# Editing a nanobody against a Spo0E family phosphatase

The target is an aspartyl-phosphate phosphatase Spo0E family protein, or possibly one domain of it.

Target sequence: MTTALTYDACLEKIESLREKMIHAAAKHGMSHPLVLDYSQELDRAHNLAMMHNNNQGKNKPLKEAFEF

Starting nanobody, numbered sequentially along the chain: EVQLVESGGGLVQAGDSLRLSCTASGRSISSLNVAWFRQAPGKEREFVSVILLMFGLTDYADSVRGRFSISADSAKNTVYLQMNSLKPEDTAVYYCAVNSSLYVGGYLREDHYQHWGQGTQVTVSS

In silico complex, binder last:
Amino acid sequence: MTTALTYDACLEKIESLREKMIHAAAKHGMSHPLVLDYSQELDRAHNLAMMHNNNQGKNKPLKEAFEF
Amino acid sequence: EVQLVESGGGLVQAGDSLRLSCTASGRSISSLNVAWFRQAPGKEREFVSVILLMFGLTDYADSVRGRFSISADSAKNTVYLQMNSLKPEDTAVYYCAVNSSLYVGGYLREDHYQHWGQGTQVTVSS
């Protein structure tokens, strides 16, 4: 069983991965392996955060946390 | 379920500009990868542009780079494709499409996207 992250830890990981992905895309282009790897990790963390949000039935929607 | 409606197509002359809109319902675009594809008569659908709204990142097919611009208005749940310096070879049905995964591998391929609009016709006469 993998170690579960709390909702807040998921949000922190999501933001860190987002920043890394943006930097890698600016440096190497959107199709570079680092960008793809970061986006995959980000997708997994996002799905986990959505599971926490659904289970809690209250926390602010994840989409609001990432709106630009 | 997400639904997409394209609008803004029409008949224009070479050199004109046109702005397409893709309005989503059922889900906010702010967590989506939103792309434009186009299909000319007798040809396969091809990638035009994408916006990765979670990241503020965009990409374009080489054939439209510098002429087309993709943008979004999250308050209206709408993505736009501004098409400038239109050429007859831009004549096609333009489709918007979305993917809800944050994994971006494959954004150039049509099979990456799960939901598609009905399309809007753009015709550029010489």

All structures and binding effects described here are inferred by computation, not observed in experiments.

## The CDR3 loop and its neighbors

The first variant changes Leu102 to Glu and Tyr103 to Phe in the nanobody's CDR3. The starting design, our initial parent sequence, has no reliable pose, so neither residue has known contacts. The pair is predicted to weaken binding. The pose stays uncertain and offers no explanation.

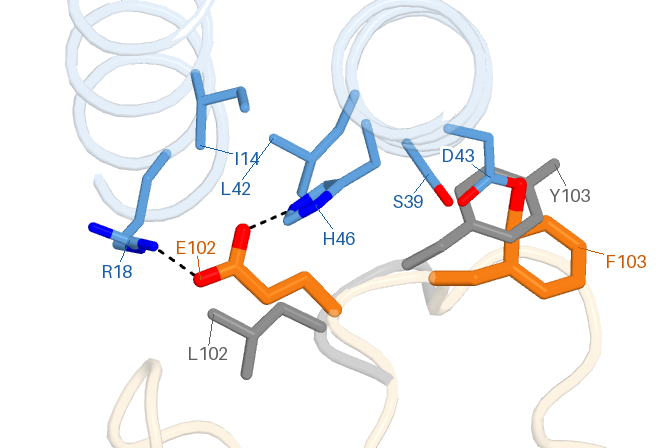
Leu102 to Glu and Tyr103 to Phe near target Leu42, Asp43 and His46, with the old binder overlaid on the new pose (old side chains gray, new orange, target residues blue). The close-ups each come from a single predicted structure, whose polar contacts are dashed; the discussion ignores those that don't recur across predictions.

Pairing Tyr103 to Phe with Tyr107 to Gly also gives a poorer predicted binder. With placement still unresolved, neither edit can be singled out.

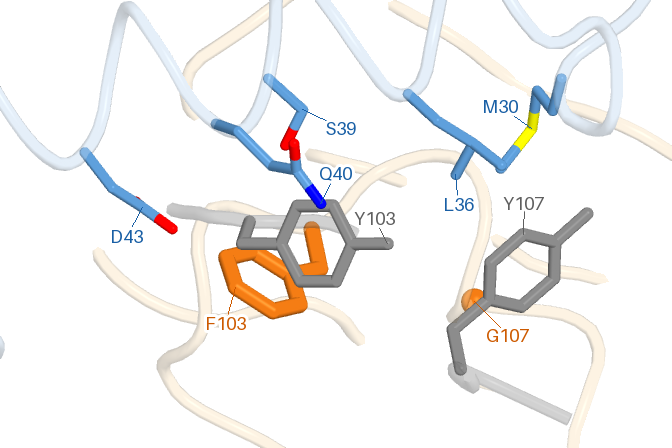
Tyr103 to Phe and Tyr107 to Gly, with target Met30, Leu36, Gln40 and Asp43.

Next come Val104 to Ile and Gly105 to Tyr, which are predicted to be tolerated. A pose does emerge: Ile104 rests against the target's Met21, Leu36 and Ser39, with a backbone hydrogen bond to that serine, while Tyr105 grazes Leu36. The parent sequence stays unchanged.

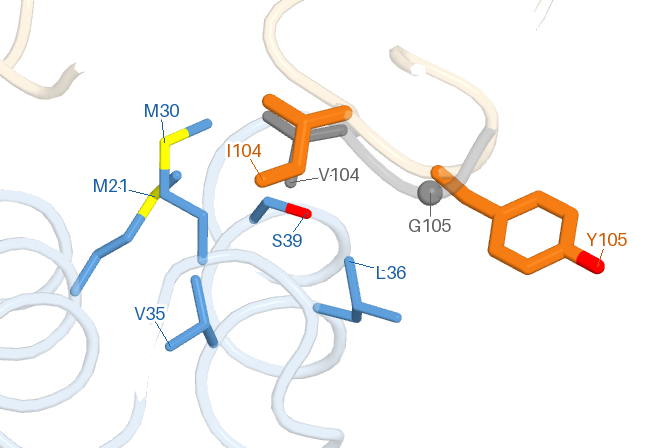
Val104 to Ile and Gly105 to Tyr, with target Met21, Leu36 and Ser39.

Combining Leu53 to Val in CDR2 with Ser101 to Thr leaves predicted binding about the same. Val53 finds no lasting partner and Thr101 only brushes the target's Asp43, consistent with conservative edits at the margins.

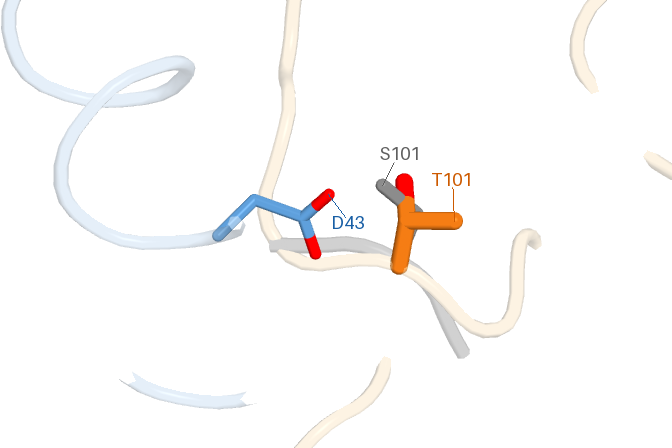
Ser101 to Thr beside target Asp43.

On its own, Leu102 to Gly is predicted to be damaging. Glycine gives up hydrophobic surface and loosens a loop, but without a dependable pose either explanation is a guess.

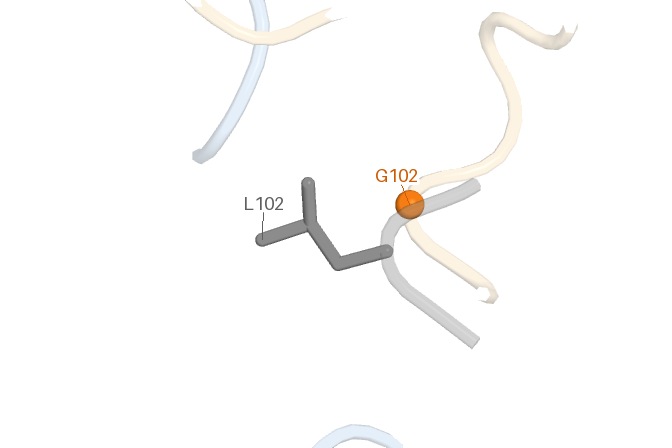
Leu102 to Gly, with the old binder overlaid on the new pose and no target residue close enough to draw.

Val104 to Ile returns, now with Ser30 to Leu in CDR1. This variant is a better predicted binder and becomes the parent sequence. Ile104 nestles among the target's Met21, Met30, Leu36 and Ser39, again with the backbone hydrogen bond. That largely greasy patch should suit isoleucine, but the credit remains shared, even though the nanobody's Leu30 makes no consistent contact.

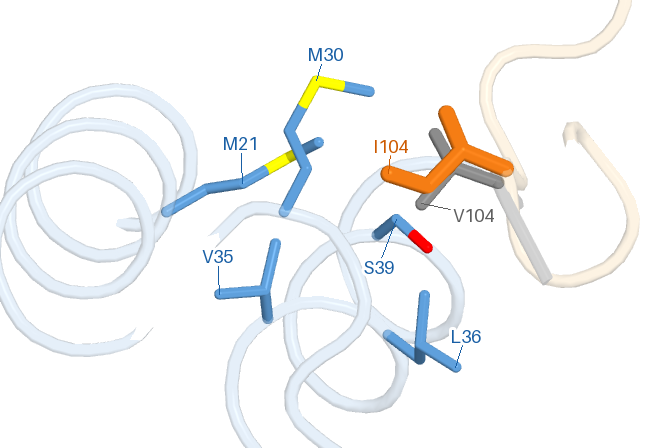
Val104 to Ile among target Met21, Met30, Leu36 and Ser39.

The nanobody's Ser31 grazes the target's Glu67, and Tyr103 lies against target Ser39, Gln40 and Asp43. Changing Ser31 to Thr and Tyr103 to Asn is predicted to be advantageous, and both edits are carried forward. Thr31 has no stable contact, Asn103 keeps Gln40 and Asp43, and Leu102 gains the target's Phe66. A compact polar residue may fit this polar stretch of helix better than a ring.

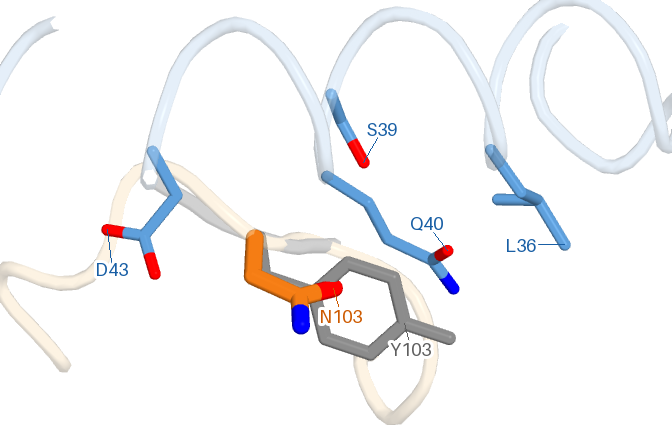
Tyr103 to Asn, with target Ser39, Gln40 and Asp43.

## Around the target's Met30 and Asp43

Leu52 in CDR2 leans on Met30, in a target loop. Changing Leu52 to Phe is predicted to weaken binding. The ring still reaches Met30, but Val50 loses that contact, Leu102 loses target Phe66, and Asn103 loses target Gln40. The extra bulk probably unsettles both binder loops.

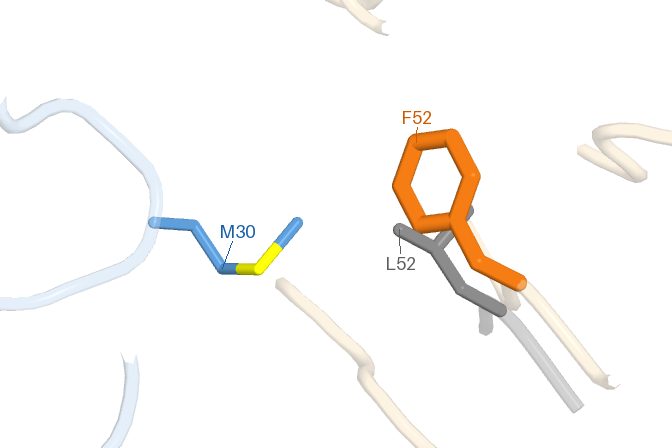
Leu52 to Phe beside target Met30.

Asn103 touches the target's Gln40 and Asp43, while Gly105 skims its Leu36 and Ser39. With Asn103 to Asp and Gly105 to Ala, the variant is a better predicted binder and takes over as the parent sequence. Asp103 keeps the same partners despite the like charge on Asp43. Ala105 also grazes Gln40, and Tyr107 gains Leu36. Alanine may steady the loop, though the two edits are not separated here.

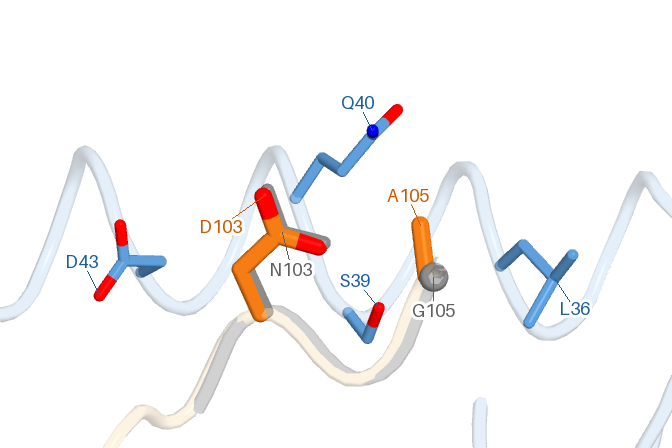
Asn103 to Asp and Gly105 to Ala, with target Leu36, Ser39, Gln40 and Asp43.

Val50 also sits against the target's Met30. Val50 to Tyr is predicted to be severely damaging. No reliable pose remains, suggesting there is little room for a large ring here.

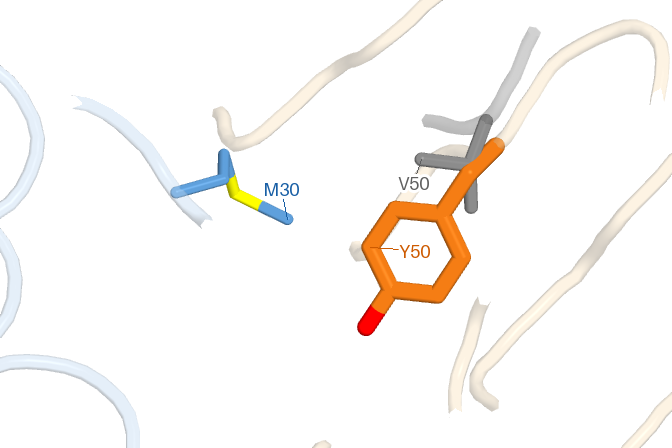
Val50 to Tyr beside target Met30.

Leu52 to Ser and Asp103 to Trp alter the contacts with target Met30 and with target Gln40 and Asp43, respectively. The result is a far poorer predicted binder whose placement is uncertain. Lost hydrophobic packing at 52, crowding at 103, or both could be responsible.

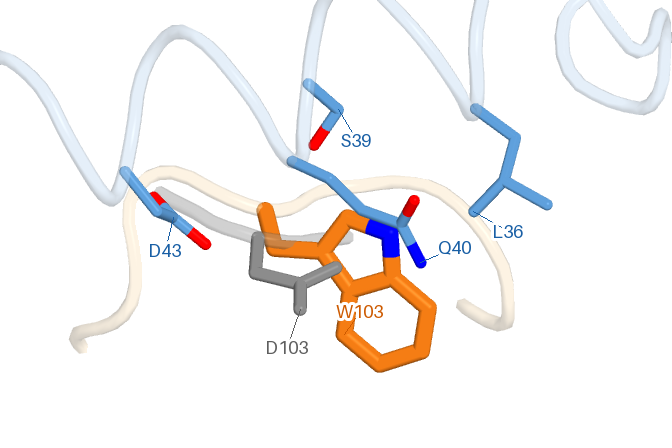
Asp103 to Trp, with target Ser39, Gln40 and Asp43.

## CDR2 and the edges of the site

Met54 touches the target's Phe66 and makes a backbone hydrogen bond to its Arg18. Tyr107 covers target Met30, Ser31 and Leu36 and hydrogen-bonds to the backbone of that serine. Together, Met54 to Phe and Tyr107 to Met are predicted to be damaging.

Phe54 keeps its bond and lies against target Arg18, Leu42 and Phe66. Ser101 and the Leu102 backbone gain hydrogen bonds to target Asp43, and Leu57 reaches target Met30. However, Ile104 loses Met30, and Met107 retains only that methionine. Losing the tyrosine's broad grip may outweigh the gains.

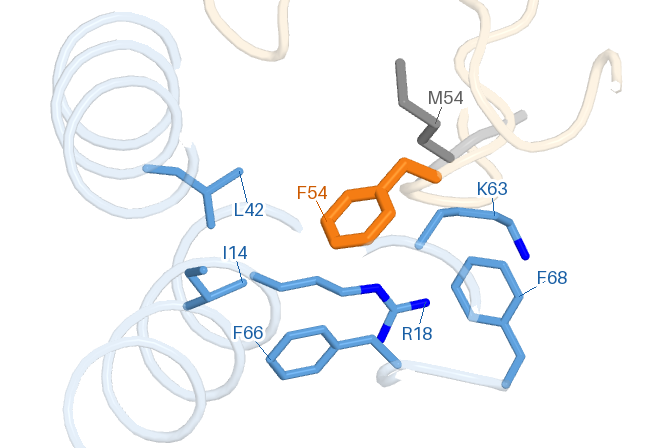
Met54 to Phe, with target Arg18, Leu42 and Phe66.

Met54 to Gln, alone at the same site, is predicted to be tolerated and is not kept. Gln54 merely brushes the target's Arg18, while Leu57 picks up target Met30. Methionine's own contacts appear dispensable.

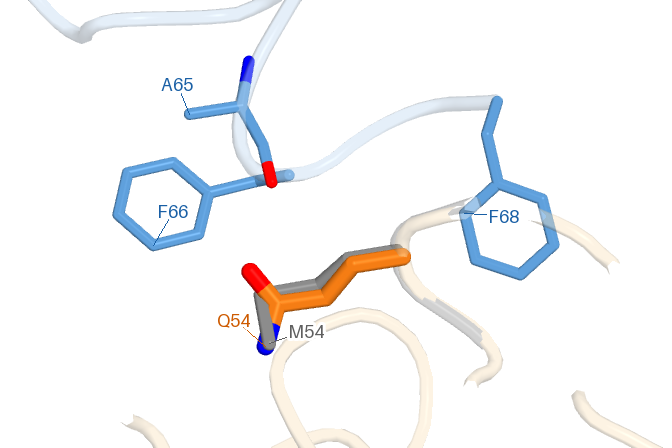
Met54 to Gln near target Ala65, Phe66 and Phe68.

Phe55 nestles against the target's Arg18, Met21, Leu42 and Phe66, and Asp103 against its Gln40 and Asp43. Making both Phe55 to Tyr and Asp103 to Tyr is predicted to weaken binding sharply, and the pose becomes unreliable. Burying a hydroxyl at 55 could be costly, as could restoring a ring at 103.

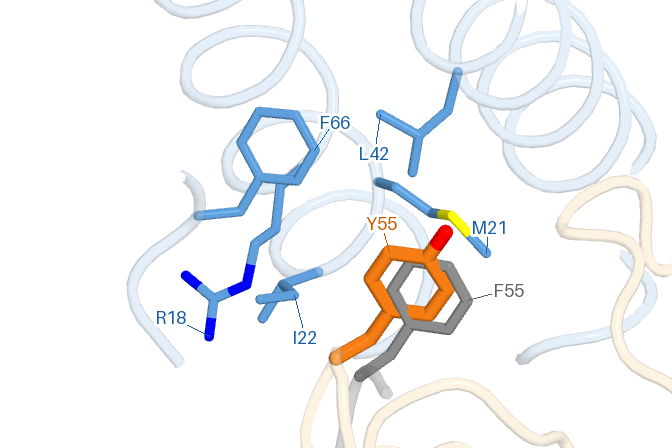
Phe55 to Tyr, with target Arg18, Met21, Leu42 and Phe66.

Ser101 makes only glancing contact with the target's Asp43. Ser101 to His gives a much poorer predicted binder. The pose shifts and histidine finds no steady partner. Since threonine was tolerated in an earlier pair, this position may simply need a small side chain.

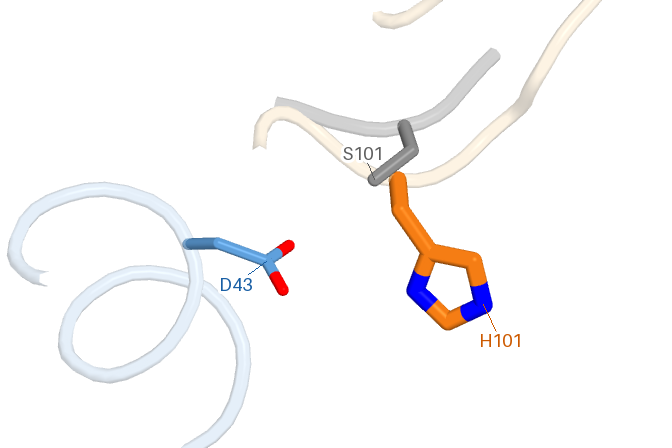
Ser101 to His near target Asp43.

Neither Ile51 nor Leu53 holds a lasting contact with the target. Ile51 to Leu with Leu53 to Phe is predicted to be damaging. The new residues also stay clear, while target Met30 gains Leu57 and loses Ile104. The effect is probably indirect, through the shape of CDR2.

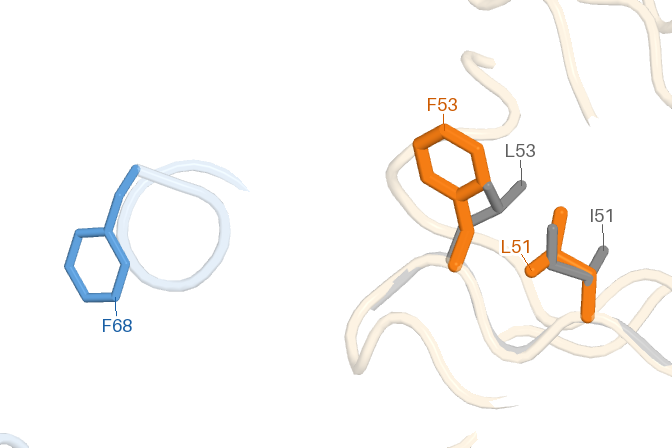
Ile51 to Leu and Leu53 to Phe, with target Phe68.

Back at Met54, next to the target's Arg18 and Phe66, the edit is Met54 to Arg. It is predicted to strengthen binding and enters the parent sequence. Arg54 preserves the backbone bond to Arg18, lies against target Ala65 and hydrogen-bonds to its backbone. Arginine's reach likely allows a bond that the shorter glutamine does not make.

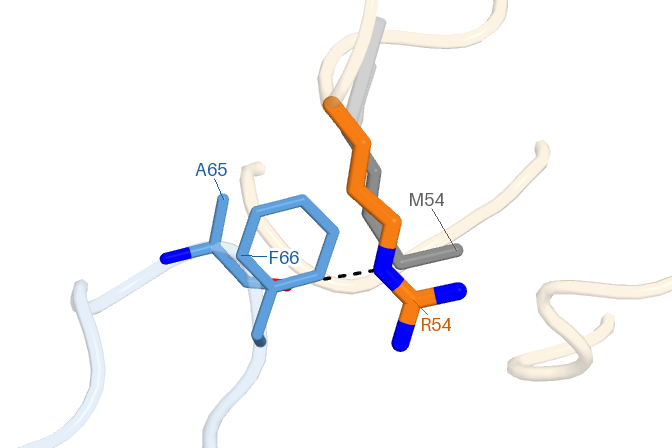
Met54 to Arg beside target Ala65 and Phe66.

## The helix face at Gln40 and Asp43

Asp103 still rests on the target's Gln40 and Asp43, close to the latter's negative charge. Asp103 to Asn makes no appreciable difference to predicted binding, so aspartate stays. The contacts persist, implying that compact size matters more than charge. It also hints that Ala105 drove the earlier paired gain.

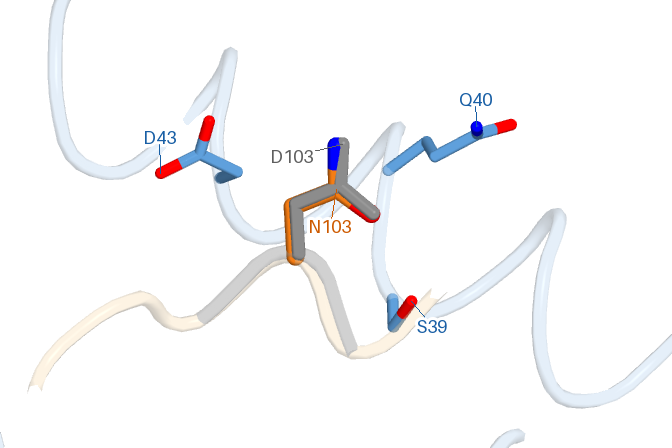
Asp103 to Asn, with target Ser39, Gln40 and Asp43.

Ser100 has no regular partner on the target. Ser100 to Arg, combined with Asp103 to Asn, is predicted to be tolerated and is not carried forward. Asn103 keeps its contacts, Arg100 grazes target Phe68, and Leu102 adds target Leu42, apparently to little effect.

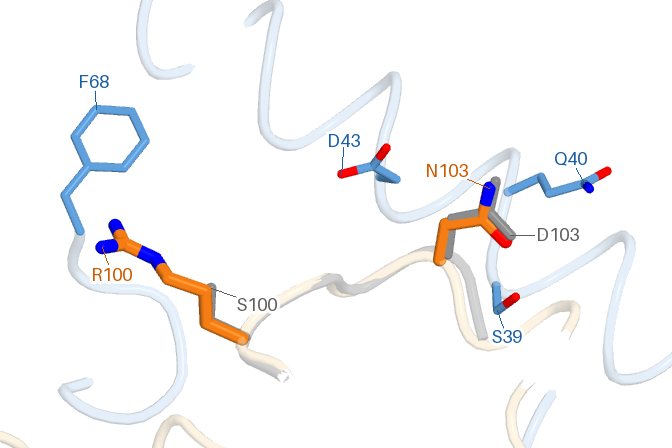
Ser100 to Arg and Asp103 to Asn, with target Gln40, Asp43 and Phe68.

## What the target wants

The best design carries Ser30 to Leu, Ser31 to Thr, Met54 to Arg, Tyr103 to Asp, Val104 to Ile and Gly105 to Ala. It is a far better predicted binder than the start, although its modelled interface is only moderately certain.

Final sequence: EVQLVESGGGLVQAGDSLRLSCTASGRSILTLNVAWFRQAPGKEREFVSVILLRFGLTDYADSVRGRFSISADSAKNTVYLQMNSLKPEDTAVYYCAVNSSLDIAGYLREDHYQHWGQGTQVTVSS

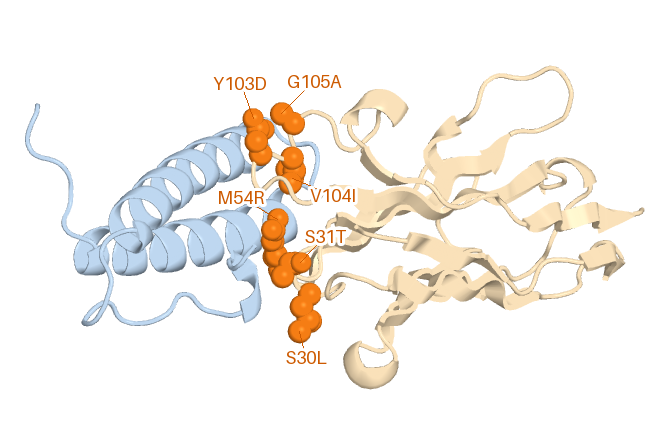
The final complex, with the target pale blue, the binder pale orange and side chains that differ from the start as orange spheres.

The predictions favor a hydrophobic center, with Ile104 among the target's Met21, Met30, Leu36 and Ser39. The nanobody's Val50, Leu52, Asp59 and Tyr107 also surround Met30, and the tyrosine bonds to the backbone of target Ser31. Phe55 covers target Arg18, Met21 and Leu42, Leu57 meets target Ala25, and Leu102 lies against target Asp43, His46 and Phe66.

Around that center, they favor a long hydrogen-bond donor at 54 to reach the target's Ala65 backbone, a compact polar Asp or Asn at 103, and small residues at 101 and probably 105. They argue against rings at 50, 52 and 101, and against stripping the side chain from 102. Less certainly, because the edits came in pairs, they discourage aromatics at 103 and replacing Phe55 or Tyr107.